The target is an HTH marR-type domain-containing protein: MILNRVSAALARSGRIADTAIREALAARGLKPGHAHVLSLLAERGRLSQRALLEELGVDPSVLVTLLNVLEDRGLVTRRRDPRDRRRHIVEISADGVALVAEVDEAVLAVEKELFADLDQEEVRTLRALLDRIAAADARACTE

The starting binder is a nanobody (VHH): DVQLVESGGGLVQPGGSLRLSCAASESYFSSKLMAWYRQGPGEQRELVAVIFNEDFQVYADSVKGRFTISRDNAKNMVYLLMSNLRPEDTAVYYCNRLIGGPWGQGTQVTVSS

This is the structural model for those sequences.
Amino acid sequence: MILNRVSAALARSGRIADTAIREALAARGLKPGHAHVLSLLAERGRLSQRALLEELGVDPSVLVTLLNVLEDRGLVTRRRDPRDRRRHIVEISADGVALVAEVDEAVLAVEKELFADLDQEEVRTLRALLDRIAAADARACTE
Amino acid sequence: DVQLVESGGGLVQPGGSLRLSCAASESYFSSKLMAWYRQGPGEQRELVAVIFNEDFQVYADSVKGRFTISRDNAKNMVYLLMSNLRPEDTAVYYCNRLIGGPWGQGTQVTVSS
């Protein structure tokens, strides 16, 4: 009975997807937190550390650890904001952009296999349903 | 559908300059990230330059200081100004968004003495 519930099926499918994505990231020396930082920066090119904290929702020390790894690998640089010296700006490098593109291709390959029995409309519907579930949880947390 | 048309390539001597152009459909160009790539003979396609909407550009180390990426949103155009060209810059040049999408035919740049 419980194992046949939609919530149980969602949890099992989620673990399969999470494992495959983590393996693809690990093959490129990345953890999910690193990938999240890089993805935000690849979208905007540069973000303040404050903006990254807000987007990630992590402690400042966690962000600093993530940025140290990324900077040591030449994937990002940190510099002081010339308009406000107390602020640091994080910029993605060309190597960082290239790595994000490579990771995206790897994740697409994982999804192609994971969703092989679904057509494009079914995948779009799945995404929309998952987004609705996520939105409801976010409202519950903020109330 | 998406259409990408690269142009402006040609034969040029070392030290010369070229300006490449990329025309993209309006819906495709609404992406924040447009990039130039190149593929030399027997090589993998590599990222050359990326332009963000906030006038922030990123360049591969091999082209820093010599190439300039720019865009004209009103005309749905992306450009690559190439200066001080070297034989190793010889490649087919492609524009695309950073993530996904089809490739155009590219434009050939040949740098030879």
């Amino acid at each position: 009975m419980i194992l046949n519930r939609v919530s149980a099926a969602l949890a099992r499918s989620g673990r399969i997807a999470d494992t495959a994505i983590r393996e693809a990231l690990a093959a490129r020396g990345l953890k999910p937190g690193h990938a999240h930082v890089l993805s935000l920066l690849a979208e905007r090119g540069r973000l303040s550390q404050r903006a990254l904290l807000e987007e990630l929702g992590v402690d400042p020390s966690v962000l600093v650890t993530l940025l140290n790894v990324l900077e040591d690998r030449g994937l990002v640089t940190r510099r002081r904001d010339p308009r406000d010296r107390r602020r640091h700006i994080v910029e993605i490098s060309a190597d960082g952009v290239a790595l994000v593109a490579e990771v995206d291709e790897a994740v697409l390959a994982v999804e192609k296999e994971l969703f092989a029995d679904l057509d494009q409309e079914e995948v779009r519907t799945l995404r929309a349903l998952l987004d609705r579930i996520a939105a409801a949880d976010a409202r519950a947390c903020t109330e | 559908d998406v259409q990408l048309v690269e142009s402006g390539g040609g034969l040029v001597q070392p030290g010369g300059s070229l300006r490449l152009s990329c025309a993209a459909s309006e819906s495709y160009f609404s992406s924040k990230l447009m990039a130039w790539y190149r593929q030399g003979p027997g090589e993998q396609r590599e990222l050359v330059a990326v332009i963000f909407n906030e006038d922030f550009q990123v360049y591969a180390d091999s082209v820093k200081g010599r190439f300039t990426i720019s865009r004209d949103n009103a005309k749905n155009m992306v450009y690559l100004l190439m200066s001080n060209l070297r034989p190793e810059d010889t490649a087919v040049y492609y524009c695309n968004r950073l993530i996904g999408g089809p490739w155009g035919q590219g434009t050939q740049v040949t740098v030879s003495s």

The site spans a target helix ending in A42, E43 and R44, the loop residue G45, strand residues R46, E91 and I92, and, after S93, a helix carrying A94, V97 and D104. From the binder's CDR2, F52 and F56 lie around target G45, while V58 rests on target S93 and A94. Binder L47, V50 and L98 gather around target V97, and binder I99 reaches target D104.

Numbering runs sequentially along each chain and follows no antibody scheme. All structures and effects on binding described here are computed predictions, with no laboratory measurement behind them. Each variant is built from and compared with the reference, the best design up to that point.

## Variant 1: I99G

I99G, in CDR3, is predicted to be neutral. Isoleucine leans against target D104, whereas glycine has no side chain and makes no lasting contact. That contact therefore seems to contribute little. The starting design remains the reference.

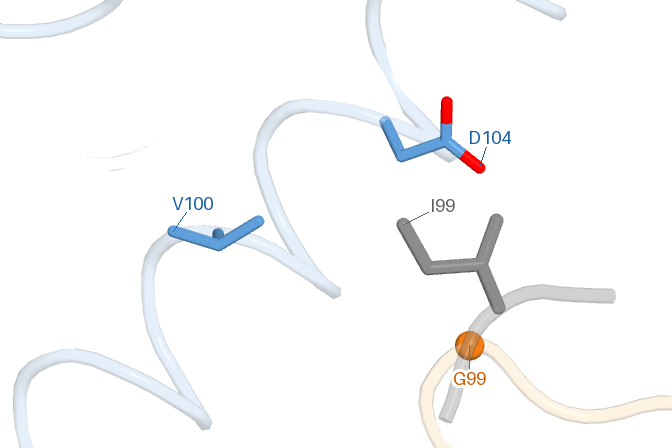
I99G beside target V100 and D104, with the old side chain in gray, the new one in orange and target residues in blue. These views use one predicted model apiece and draw its polar contacts as dashes; the description keeps to bonds found in a majority of the models.

## Variant 2: G101K

Predicted affinity is higher with the CDR3 substitution G101K. Glycine has no steady partner, but the long, positively charged lysine forms a salt bridge with target E105. The charge pair plausibly outweighs a contact lost between binder V58 and target S93. K101 is carried forward.

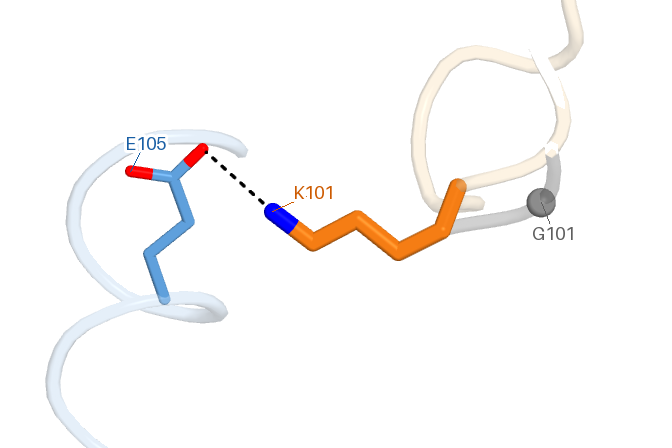
G101K with target E105.

## Variant 3: F56A/Y59F/I99V

F56A/Y59F/I99V is expected to be a far weaker binder, and its complex cannot be modelled with confidence. In the reference, CDR2 residue F56 covers target G45, R46 and E91, Y59 grazes target A94, and I99 meets target D104. Removing the F56 ring is the most drastic change and a likely cause, but the substitutions cannot be separated here. None is kept.

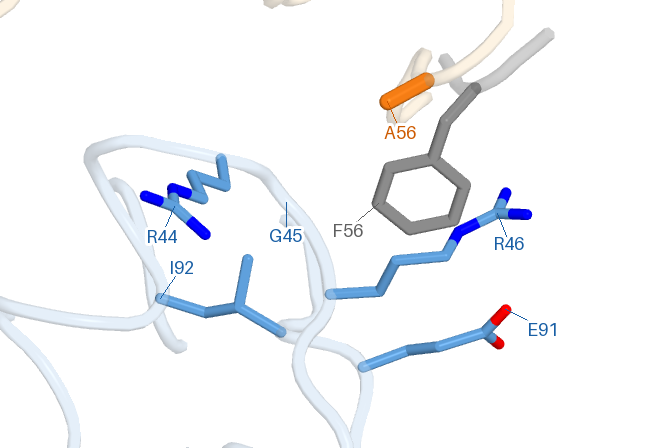
F56A among target R44, G45, R46, E91 and I92.

## Variant 4: D55W

D55W, in CDR2, is predicted to be strongly deleterious and is dropped. Aspartate only brushes target R46, yet with tryptophan no reliable binding arrangement emerges. So faint a contact does not explain the result; perhaps the loop's shape or charge suits a small acidic residue.

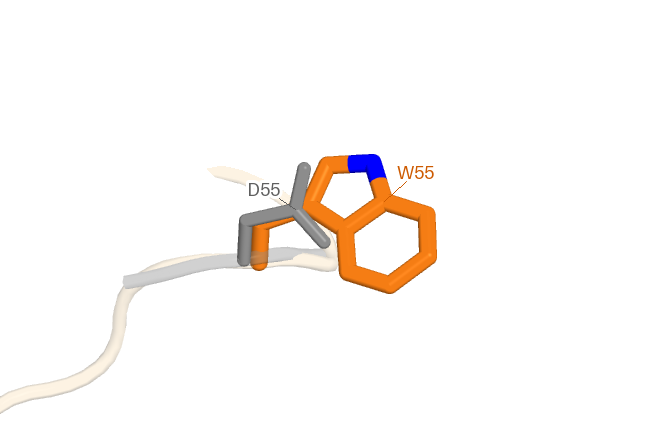
D55W, with no target residue near enough to draw.

## Variant 5: L33N

The CDR1 substitution L33N is predicted to be beneficial. Leucine hardly reaches target A42, while asparagine hydrogen bonds to the backbone of target A42 and E43. The end of a helix often leaves backbone carbonyls exposed, which may be why an amide suits this spot better than a hydrocarbon. Binder V58 also regains target S93, and N33 joins the reference.

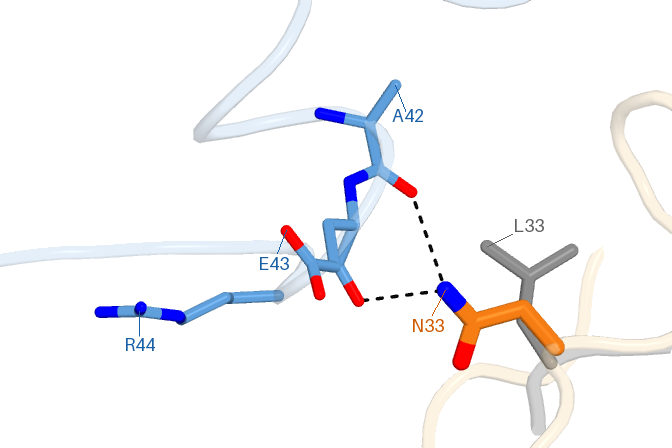
L33N next to target A42, E43 and R44.

## Variant 6: F56H

With F56H, predicted affinity is lower. Histidine lies against target G45, R46 and E91 just as phenylalanine does, so the contacts alone do not show why. Its smaller, more polar ring may cover the glycine and the nonpolar stems of the charged side chains less well. F56 stays.

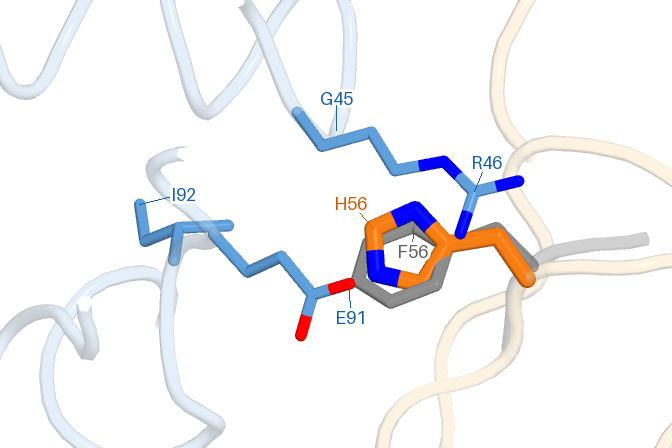
F56H against target G45, R46, E91 and I92.

## Variant 7: F52A

F52A gives a much lower predicted affinity and is discarded. The reference's phenylalanine nestles among target A42, R44, G45 and I92; with alanine, the nanobody has no dependable placement. A methyl group probably cannot fill the space where the target's helix, loop and strand meet.

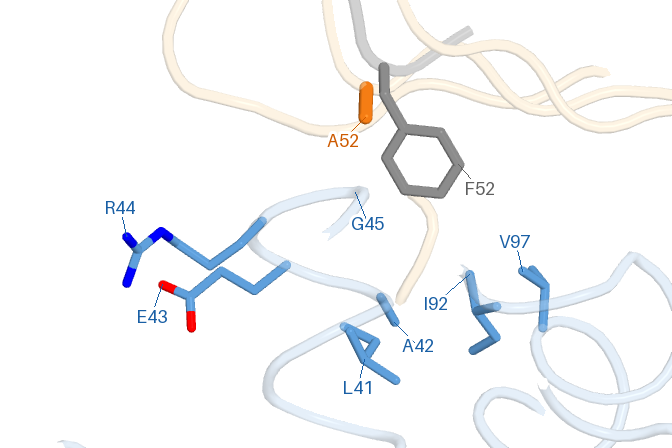
F52A amid target L41, A42, E43, R44, G45, I92 and V97.

## Variant 8: Y28N/E54D/L98I

Y28N/E54D/L98I is expected to be a stronger binder. In CDR2, E54 has no steady partner, but the shorter D54 forms a salt bridge with target R46. In CDR3, I98 keeps leucine's contact with target V97 and gives up target A42. CDR1 position 28 makes no lasting contact before or after. The salt bridge is an appealing explanation, though it is not tested alone. All three substitutions enter the reference.

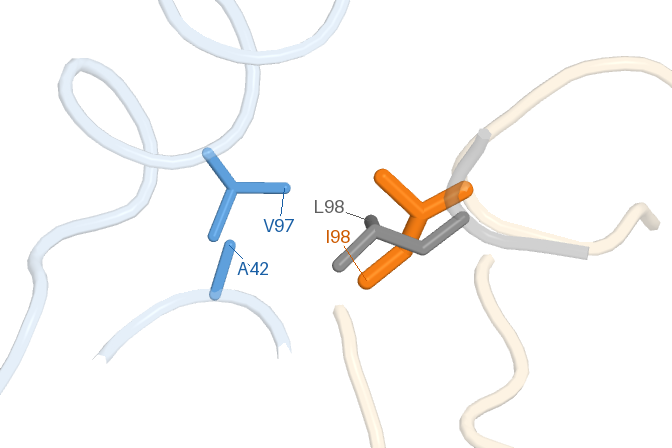
L98I with target A42 and V97.

## Variant 9: V50W/F52I/F56Y

Predicted affinity falls steeply with V50W/F52I/F56Y, leaving no trustworthy model of the complex. The variant puts a bulky ring where V50 meets target V97, removes the F52 ring beside target G45 and I92, and adds a hydroxyl to the ring facing target R46 and E91. Crowding and lost packing could both contribute. The reference is unchanged.

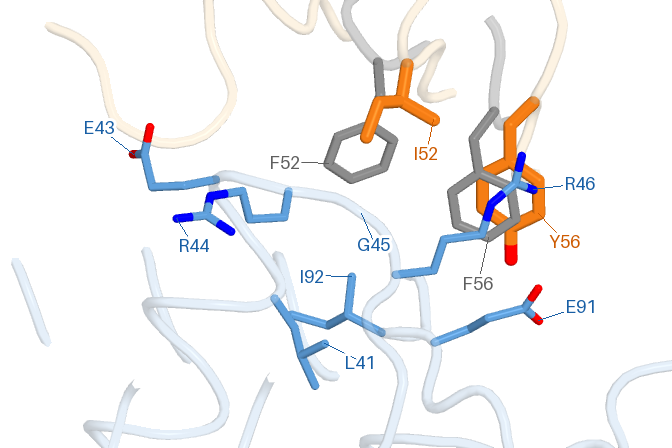
F52I and F56Y near target residues including R44, G45, R46, E91 and I92.

## Variant 10: F52L/F56Y/I99G

F52L/F56Y/I99G is predicted to be severely deleterious and is set aside. The binder's position becomes too uncertain to assign new contacts. I99G alone gives up target D104 with little effect in variant 1, so suspicion falls on the changes around target G45. Leucine may be a poor substitute for the flat F52 ring, or the tyrosine hydroxyl may fit badly.

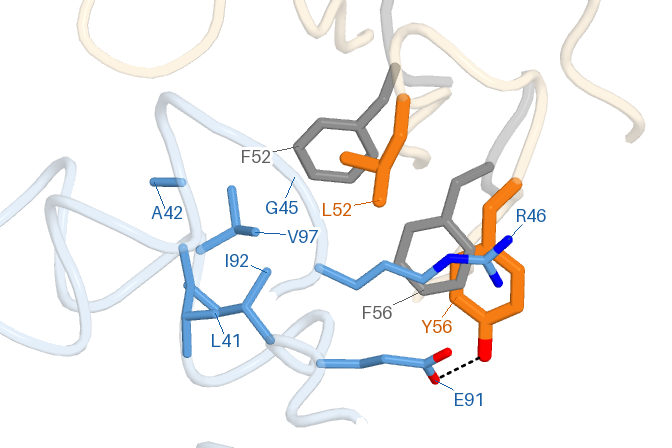
F52L and F56Y near target residues including A42, G45, R46, E91 and I92.

## Variant 11: Y59T/I98V/I99L

Y59T/I98V/I99L leaves predicted affinity about the same. T59 skims target A94 as tyrosine does, the shorter V98 nearly loses target V97, and L99 rests on target A101 instead of D104. These positions appear tolerant, although opposing effects could cancel. The substitutions are not retained.

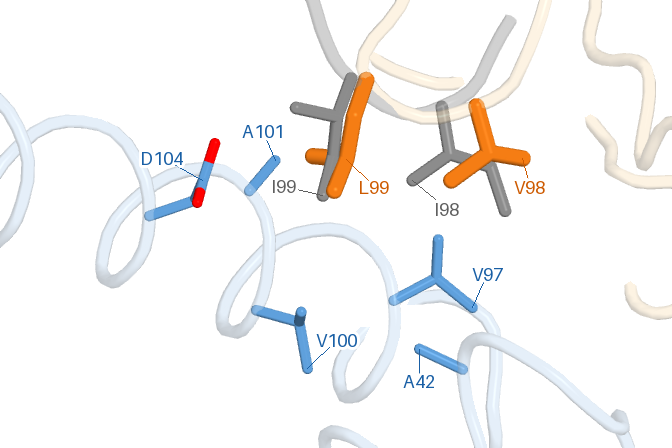
I99L and I98V with target A42, V97, V100, A101 and D104.

## Variant 12: F56Q

F56Q is expected to make a weaker binder. Glutamine stays against target G45 and R46, and adds hydrogen bonds to target R46 and the R44 backbone. However, it loses target E91, binder F52 loses target I92, and the salt bridge from binder D54 to target R46 disappears. The new hydrogen bonds apparently do not repay those losses, so F56 is kept.

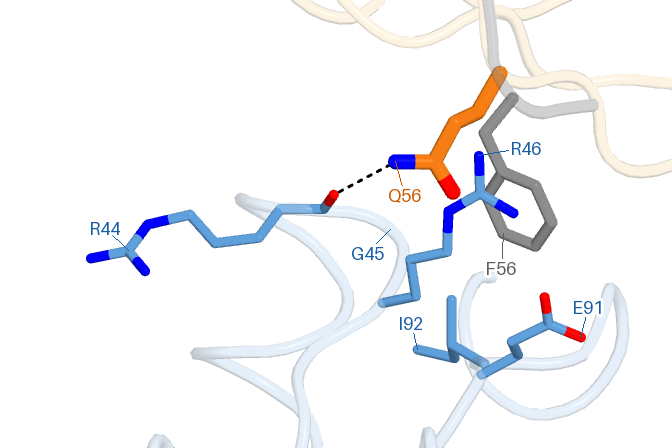
F56Q among target R44, G45, R46, E91 and I92.

## Variant 13: N53T

The predicted effect of N53T is neutral. Although this CDR2 position lies between binder F52 and D54, neither asparagine nor threonine engages the target steadily, which probably explains the indifference. The reference keeps N53.

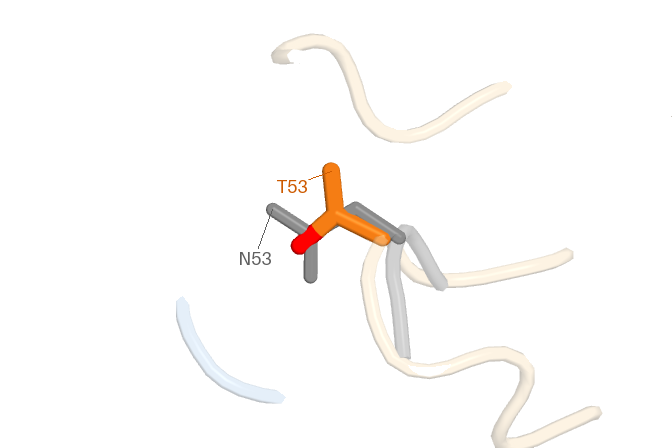
N53T, with no target residue close enough to show.

## Variant 14: D54G/I98Y/I99L

D54G/I98Y/I99L is predicted to be deleterious and is not adopted. Glycine forfeits the salt bridge with target R46. Meanwhile, Y98 keeps target V97, hydrogen bonds to its backbone and reaches target A42, and L99 trades target D104 for V100 and A101. The added CDR3 contacts may fail to offset the lost charge pair, but a looser CDR2 or an awkward tyrosine could also be responsible.

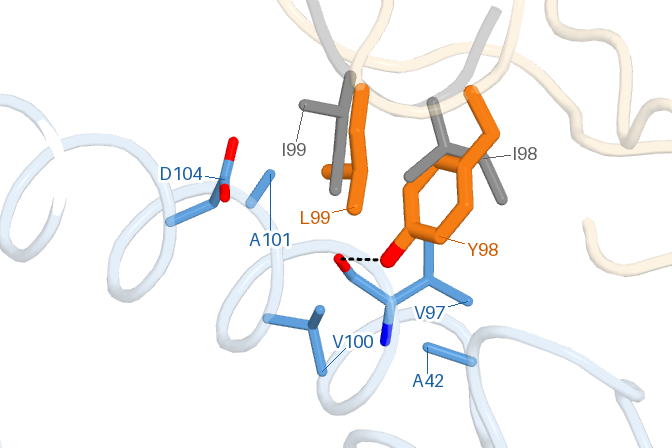
I98Y and I99L with target A42, V97, V100, A101 and D104.

## Variant 15: F52W

Predicted affinity is essentially unchanged by F52W. Tryptophan retains target A42, R44, G45 and I92, extends to target V97 and hydrogen bonds to the A42 backbone. In exchange, binder N33 loses its bond to that backbone and binder V58 loses target S93. A larger aromatic seems to fit, with gains and losses balancing. F52 remains.

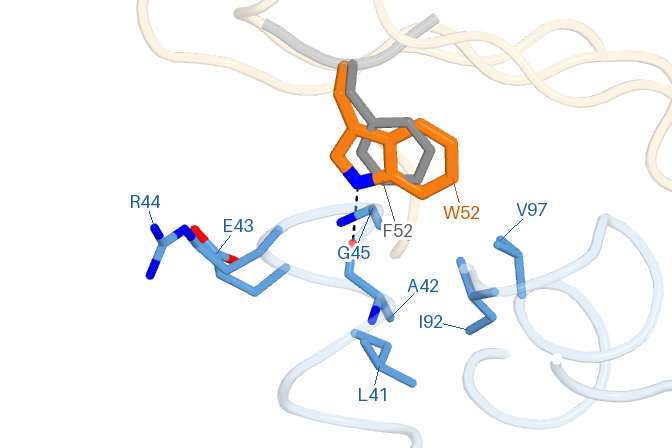
F52W amid target L41, A42, E43, R44, G45, I92 and V97.

## Variant 16: V58A

V58A is predicted to be neutral. Alanine still sits against target S93 and A94, suggesting that a small side chain is enough at this CDR2 position. Binder V50 loses target V97 without an evident net cost. The reference stands.

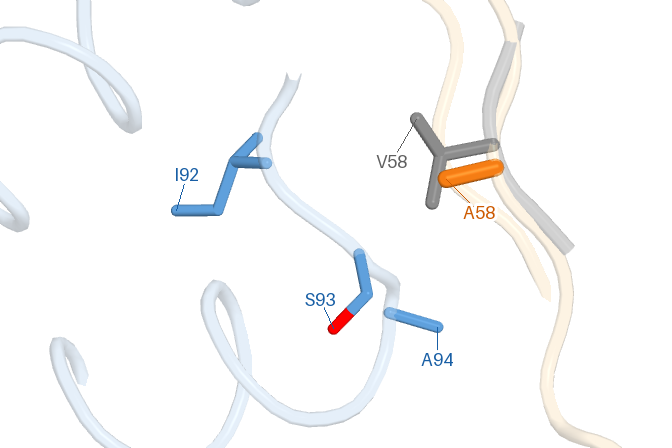
V58A beside target I92, S93 and A94.

## The resulting design

The best design overall is variant 8: DVQLVESGGGLVQPGGSLRLSCAASESNFSSKNMAWYRQGPGEQRELVAVIFNDDFQVYADSVKGRFTISRDNAKNMVYLLMSNLRPEDTAVYYCNRIIGKPWGQGTQVTVSS

It carries Y28N/L33N/E54D/L98I/G101K and is expected to be a far stronger binder than the starting nanobody, though its interface is modelled with only moderate confidence.

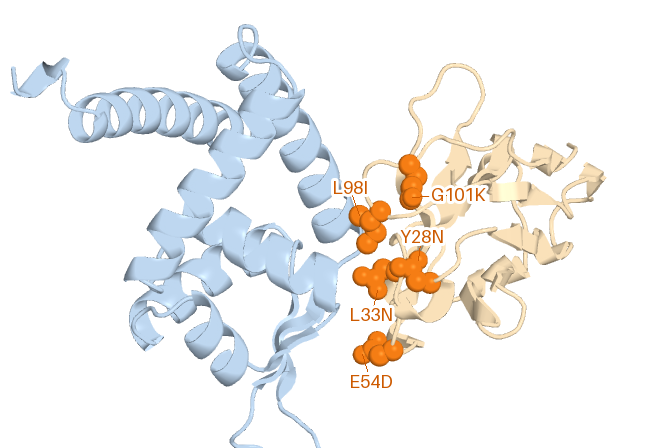
The whole final complex, with the target in pale blue, the binder in pale orange and side chains that differ from the start as orange spheres.

## What this target wants

The predictions favor an aromatic core at binder positions 52 and 56, around target G45. Phenylalanine or tryptophan serves at 52, while at 56 phenylalanine outperforms histidine and glutamine. Beside this core, they favor asparagine at 33 to meet the target's A42 and E43 backbone, and probably aspartate at 54 to pair with target R46. Lysine at 101 is favored when introduced, although its salt bridge with target E105 is not among the final contacts.

Nonpolar binder residues at 47, 50 and 98 surround target V97, and positions 53, 58 and 99 tolerate the single substitutions tried. The predictions argue against alanine at 52, smaller polar residues at 56, tryptophan at 55, and the tested combinations that replace both phenylalanines. They also suggest that an extra hydrogen bond offers little when it displaces contacts already in place.